# Minibinder designs against DinB

The target was the damage-inducible protein DinB from Bacillales.

Target sequence: MRDLFTYNWQVRDEWFNWCAEQPLEELTRQRDGGVGSILQTLLHIIDVEVSWIRAVMGKPDVPINSSEYYTLKEIRTLSQQLRPEIISYFDDDFFMEEKKKVYASWLDESFDKKDVIAHAIVHEVHHIGQLSVWARQLNQLPVSANYIGRNL

Starting binder: SILEELRREFDEKLAEIEARAADGELTEGHRRVLREVAAEAERLFAAALEEYRAGRIVAGIKGLLKAISYVENYLLRLQ

Predicted complex (target, then binder):
Amino acid sequence: MRDLFTYNWQVRDEWFNWCAEQPLEELTRQRDGGVGSILQTLLHIIDVEVSWIRAVMGKPDVPINSSEYYTLKEIRTLSQQLRPEIISYFDDDFFMEEKKKVYASWLDESFDKKDVIAHAIVHEVHHIGQLSVWARQLNQLPVSANYIGRNL
Amino acid sequence: SILEELRREFDEKLAEIEARAADGELTEGHRRVLREVAAEAERLFAAALEEYRAGRIVAGIKGLLKAISYVENYLLRLQ
């Protein structure tokens, strides 16, 4: 589990670097096939990670409004704020076979902790795939999605 | 007009909430949250309309946009 979050953060940080080379207009342009713009998609990824992992930790929901404009710098800062806390929860005993329910207030529903953690991981991979399509539509190489060969 | 455009956009977002609430696979708890989101959005929109009609045009427009954003952000979290 820890390595999957580390993989996602490496890929996300590489997308932040990729974004730093793009005109702002292209980062904010509304696009088909995803959740708005490149910046909105990155902010949505962070909002979903924060919301679900805070629920695992038993903390109050703190929604990030991905419909509002955030600068690339602000998005990078938000992305890094939760990572030390998530890392601290990657004790193998903490993640082992506990079928505790995790309450999601925005759905008024509880889910198995294993499924919530898996959801946070795979949800990002799905939306990163949308960025890859948009990069190719801009005639640019996308960030590599390879898990194999990364220093995790 | 700007007001007509904002009304149309708001109604479209509420219709999306209603369509999701009709999903037979949702829990009753989730449907209740969807109804609460719609009700809060309607309250926000109505309050912003009152500001607009009272002559506080900028505050009114900002409030109408906030009501739309409230619904839009909730819908995005479901994706």

All structures and binding outcomes here were computed, with no experimental affinity measurements behind them.

## 1. Q79K

Q79K, at the binder's C-terminus, was predicted to be tolerated. Like glutamine, lysine lay against target V35 and hydrogen-bonded through its backbone to target H123, although the bond to target H127 disappeared. The starting design remained the incumbent.

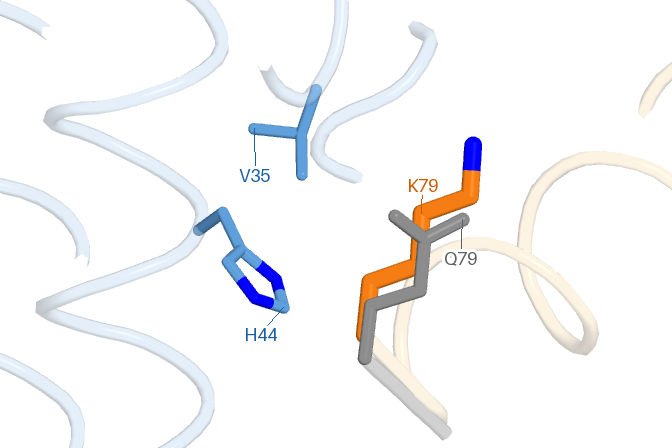
Q79K near target V35 and H44, with the old side chain gray, the new one orange and target residues blue. Here and below, any dashes link polar atoms that lie close in one sampled model; the text counts only contacts that most of the models share.

## 2. S69G

In helix 3, S69G left expected affinity essentially unchanged. Serine's hydrogen bond to target N65 was lost, and glycine only grazed target S67. Binder R77 also lost its bond to target S51, so both bonds appeared dispensable. The incumbent stayed.

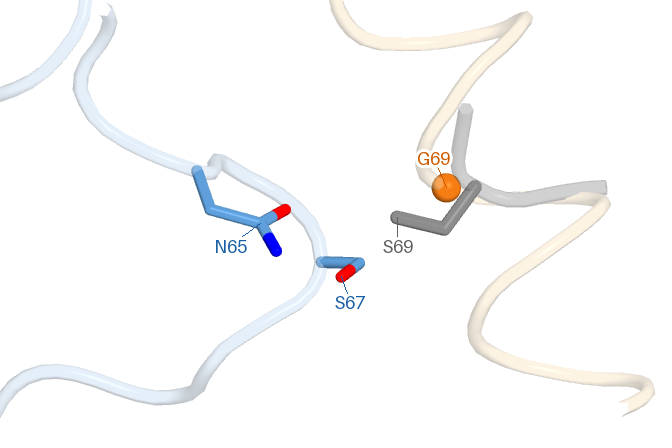
S69G with target N65 and S67.

## 3. K66Y and N73V

Together, these helix 3 substitutions were expected to reduce affinity and were dropped. Binder K66 had lacked a steady contact, whereas N73 had rested against target N65 and hydrogen-bonded to the backbone of target S66. Valine's side chain cannot make that bond, but with no reliable pose, neither substitution could be singled out.

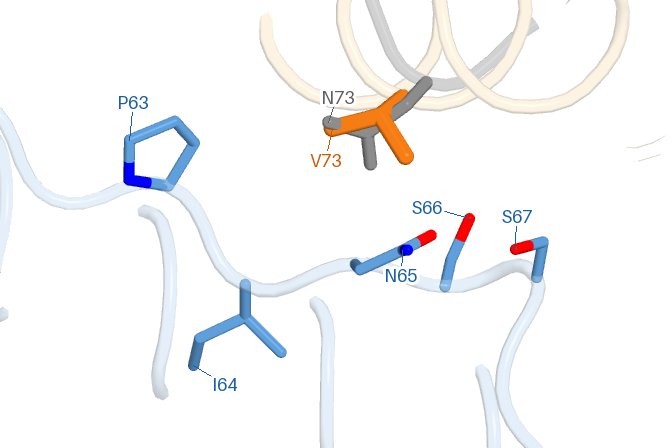
N73V with target P63, I64, N65, S66 and S67.

## 4. G29A and Y74F

The prediction for G29A with Y74F was damaging, leaving the incumbent in place. In helix 2, binder G29 had skimmed target L107 and D108. In helix 3, Y74 had leaned on target W106 and hydrogen-bonded to its backbone. Either the added methyl or the missing hydroxyl could have mattered; the binding mode was uncertain.

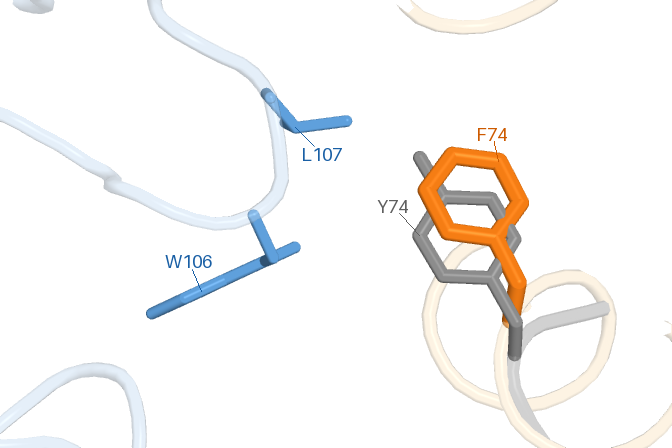
Y74F with target W106 and L107.

## 5. L78P

L78P was predicted to be damaging and was discarded. Leucine had only brushed target L107, and the new design could not be placed reliably. Proline, which lacks a backbone NH, may have distorted the end of helix 3.

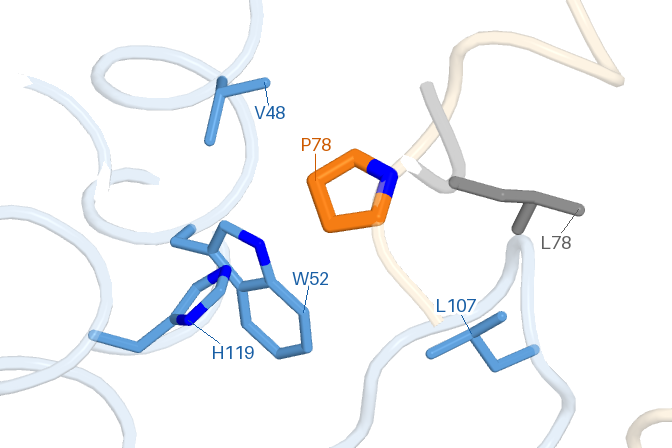
L78P laid onto the incumbent's pose, with target V48, W52, L107 and H119.

## 6. R32M and L78F

Lower affinity was expected from R32M with L78F, and neither was kept. Methionine could not reproduce the salt bridge from binder R32, in helix 2, to target D108, while phenylalanine added bulk near target L107. Without a dependable pose, their effects remained entangled.

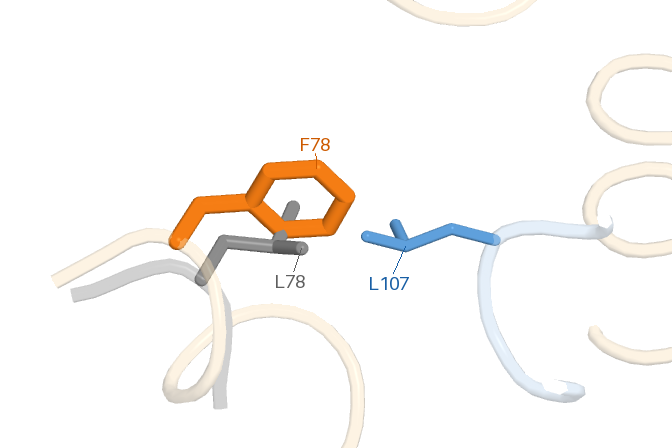
L78F with target L107.

## 7. G29H

G29H alone was expected to reduce affinity, so glycine stayed. No convincing complex emerged. Glycine's slight contact with target L107 and D108 may have reflected a gap too narrow for a ring.

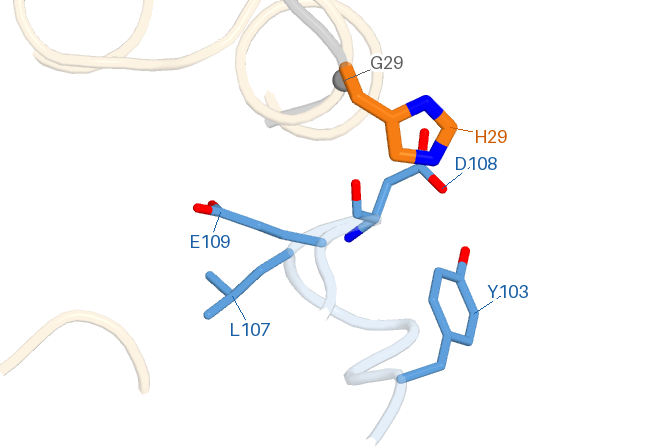
G29H laid onto the incumbent's pose, with target Y103, L107, D108 and E109.

## 8. L76Y

L76Y, in helix 3, was predicted to be tolerated without displacing the incumbent. Tyrosine kept leucine's packing on target V35, extended it to target H44 and S66, and hydrogen-bonded with target Q40 and H44. Binder V33 gained contact with target L107, and Q79 with target H44. However, binder S69 and R77 lost their bonds to target N65 and S51, respectively, perhaps offsetting the gains.

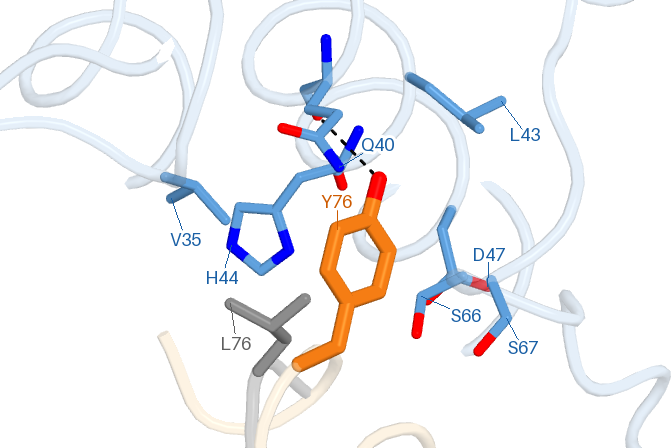
L76Y with target V35, Q40, L43, H44, D47, S66 and S67.

## 9. G29R

G29R was predicted to be damaging and was not adopted. Arginine might have paired with nearby target D108, yet no trustworthy pose resulted. As with alanine and histidine, crowding was a plausible cause.

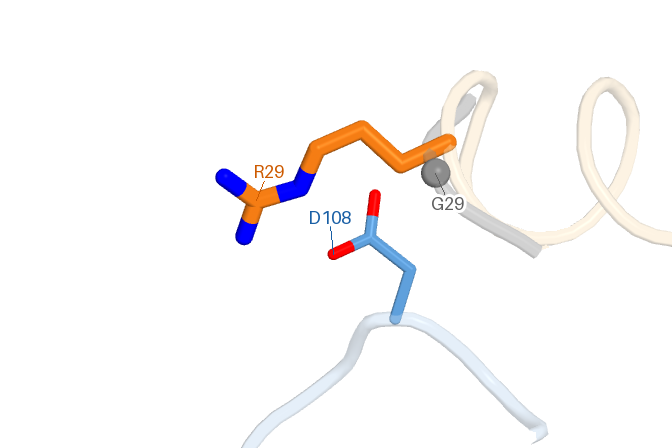
G29R with target D108.

## 10. L65A, K66Y and S69G

These helix 3 substitutions were jointly expected to enhance affinity, and the design became the incumbent. Unlike the lysine, binder Y66 packed against target N65 and hydrogen-bonded to it through its own backbone. Binder A65, previously a leucine without steady contact, grazed target S67, and G69 gave up serine's bond to target N65. Binder N73 shifted its packing from target N65 to I64 and bonded to that residue's backbone. Smaller side chains may have let the helix settle differently, although no single substitution could be credited.

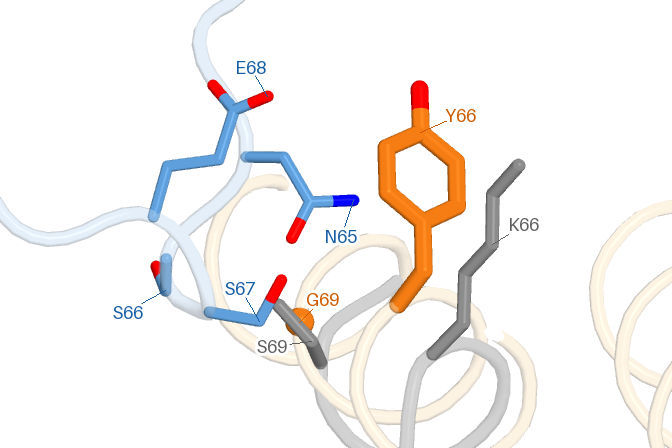
S69G and K66Y with target N65, S66, S67 and E68.

## 11. R32P

R32P was expected to reduce affinity sharply, and the incumbent stood. The design had no credible pose. Like methionine, proline removed the charge that paired with target D108, and it probably disrupted helix 2 as well.

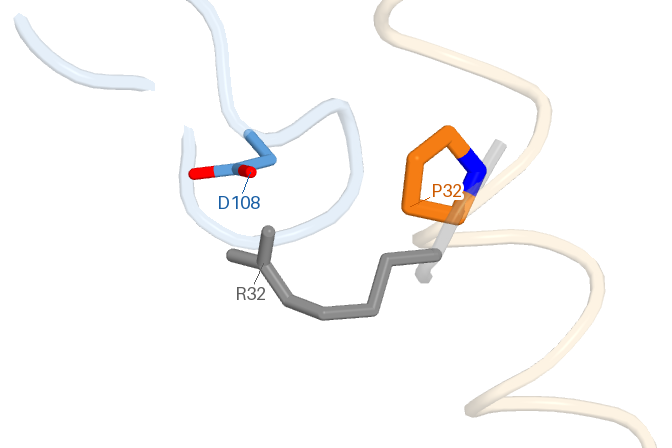
R32P with target D108.

## 12. Y70D and Q79N

This pair was predicted to be tolerated but was not carried forward. In helix 3, aspartate turned tyrosine's marginal contact with target N65 into a hydrogen bond, with no evident net benefit. At the terminus, asparagine remained loosely near target H44, H123 and H127, much as glutamine had.

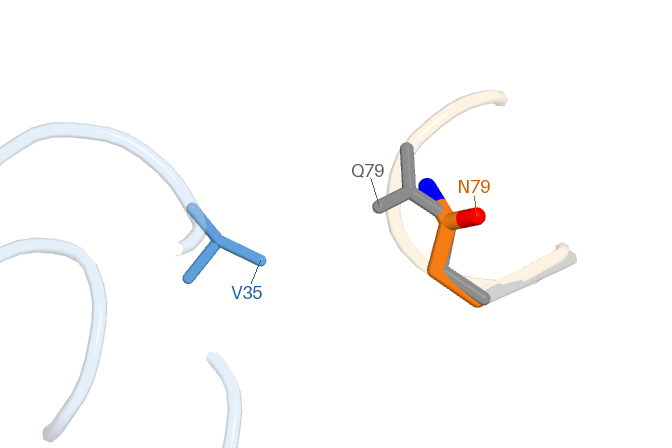
Q79N with target V35.

## 13. G29M, E72D and Q79S

The combination was predicted to be severely damaging and was set aside. Binder E72, in helix 3, had only lightly touched target S66, and Q79 had also been loosely engaged. The uncertain pose prevented assigning blame, though G29M fitted the pattern of losses whenever that glycine was replaced.

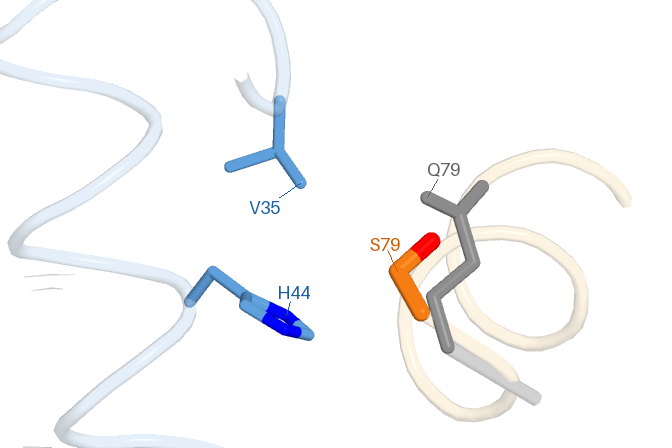
Q79S with target V35 and H44.

## 14. R20M and V58A

R20M in helix 1 and V58A in helix 3 were expected to enhance affinity greatly, giving a new incumbent. Neither position contacted the target steadily, before or after. Elsewhere, binder Y66 gained packing on target E68, E72 hydrogen-bonded to target S66, and N73 exchanged a backbone bond to target S66 for a bond to target D47. An indirect effect on the binder's fold was possible, but the contacts did not explain the size of the gain.

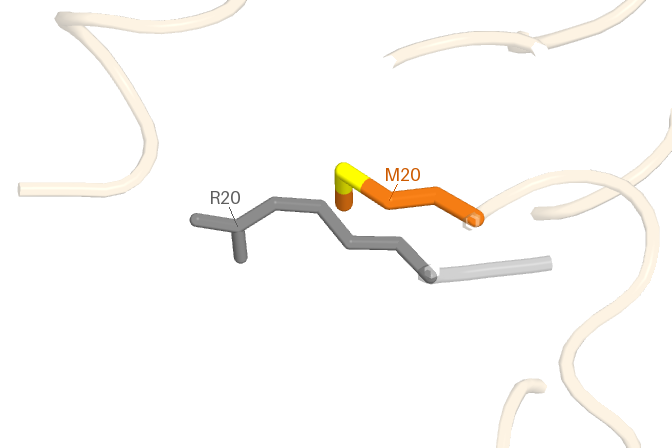
R20M, with no target residue close enough to be drawn.

## 15. N73V

On this background, N73V was predicted to be advantageous and was retained. Asparagine had hydrogen-bonded to target D47 and the backbone of target I64; valine instead packed on target P63. Binder Y74 joined it there, losing its bond to the backbone of target W106. Nonpolar packing on the proline ring apparently outweighed the lost bonds. Since N73V with K66Y had fared poorly in design 3, the benefit probably depended on the other substitutions acquired since.

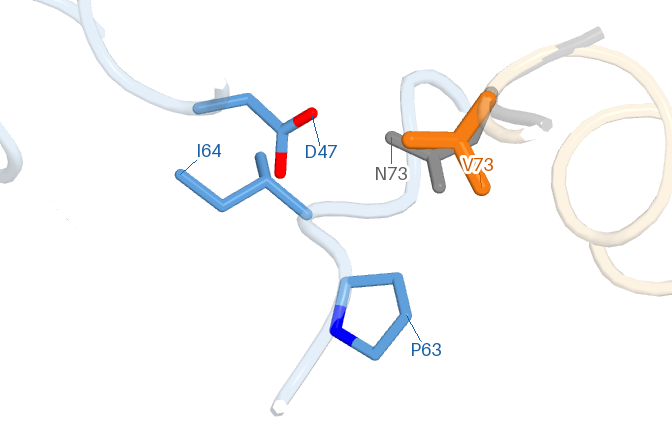
N73V with target D47, P63 and I64.

## 16. L76E

A reduction in affinity was expected for L76E, which was not kept. Glutamate packed on target V35, which leucine by then only grazed. Binder Q79 lost its own V35 contact and its backbone bond to target H127, while gaining one to target H44. Given that tyrosine had been tolerated, a charge beside the nonpolar valine may have been the problem.

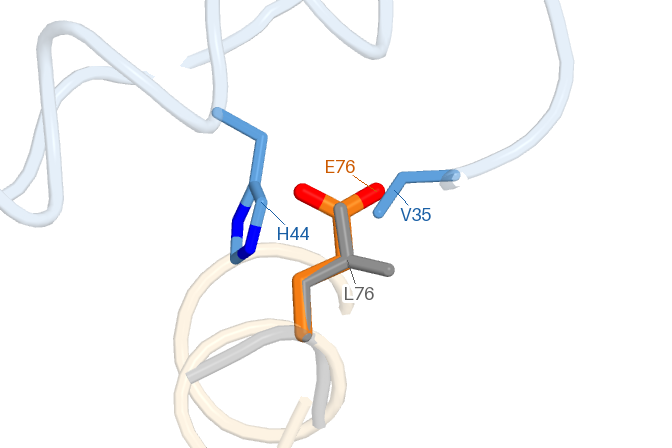
L76E with target V35 and H44.

## The resulting binder

Design 15 was the best overall, carrying R20M, V58A, L65A, K66Y, S69G and N73V. Its interface was modelled with confidence, and it was expected to bind far better than the start.

Final binder: SILEELRREFDEKLAEIEAMAADGELTEGHRRVLREVAAEAERLFAAALEEYRAGRIAAGIKGLAYAIGYVEVYLLRLQ

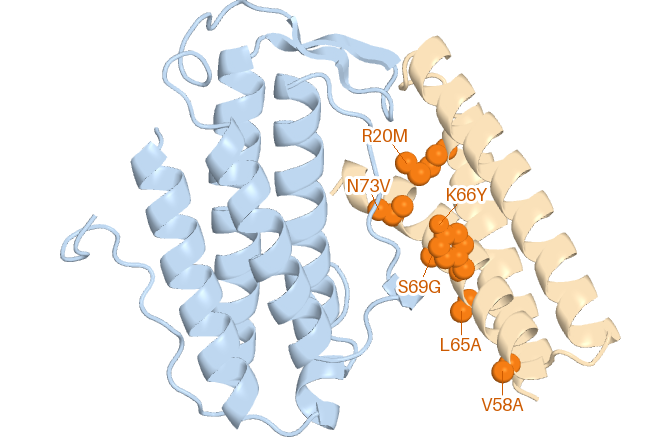
The final complex, with the target pale blue, the binder pale orange and side chains that differ from the start as orange spheres.

## What the target wants from a binder

The predictions favored positive charges facing the target's acidic residues: binder R32 paired with target D108, and binder R77 with target D47 and D61. They also favored nonpolar or aromatic packing, with binder V73 and Y74 on target P63, binder V33 and Y74 on target W106, and binder H30 on target L107. Valine at position 73 helped only in the remodelled binder.

Aromatic binder Y66 lay against target N65 and E68, and polar binder E72 hydrogen-bonded to target S66. Binder Q79, beside target V35 and H127, appeared more permissive. Small residues at binder positions 65 and 69, and the distant M20 and A58, helped as parts of combinations.

The predictions argued against replacing binder G29, removing the charge at position 32, placing proline at 32 or 78, and putting glutamate at 76. Extra hydrogen bonds alone did not ensure higher predicted affinity.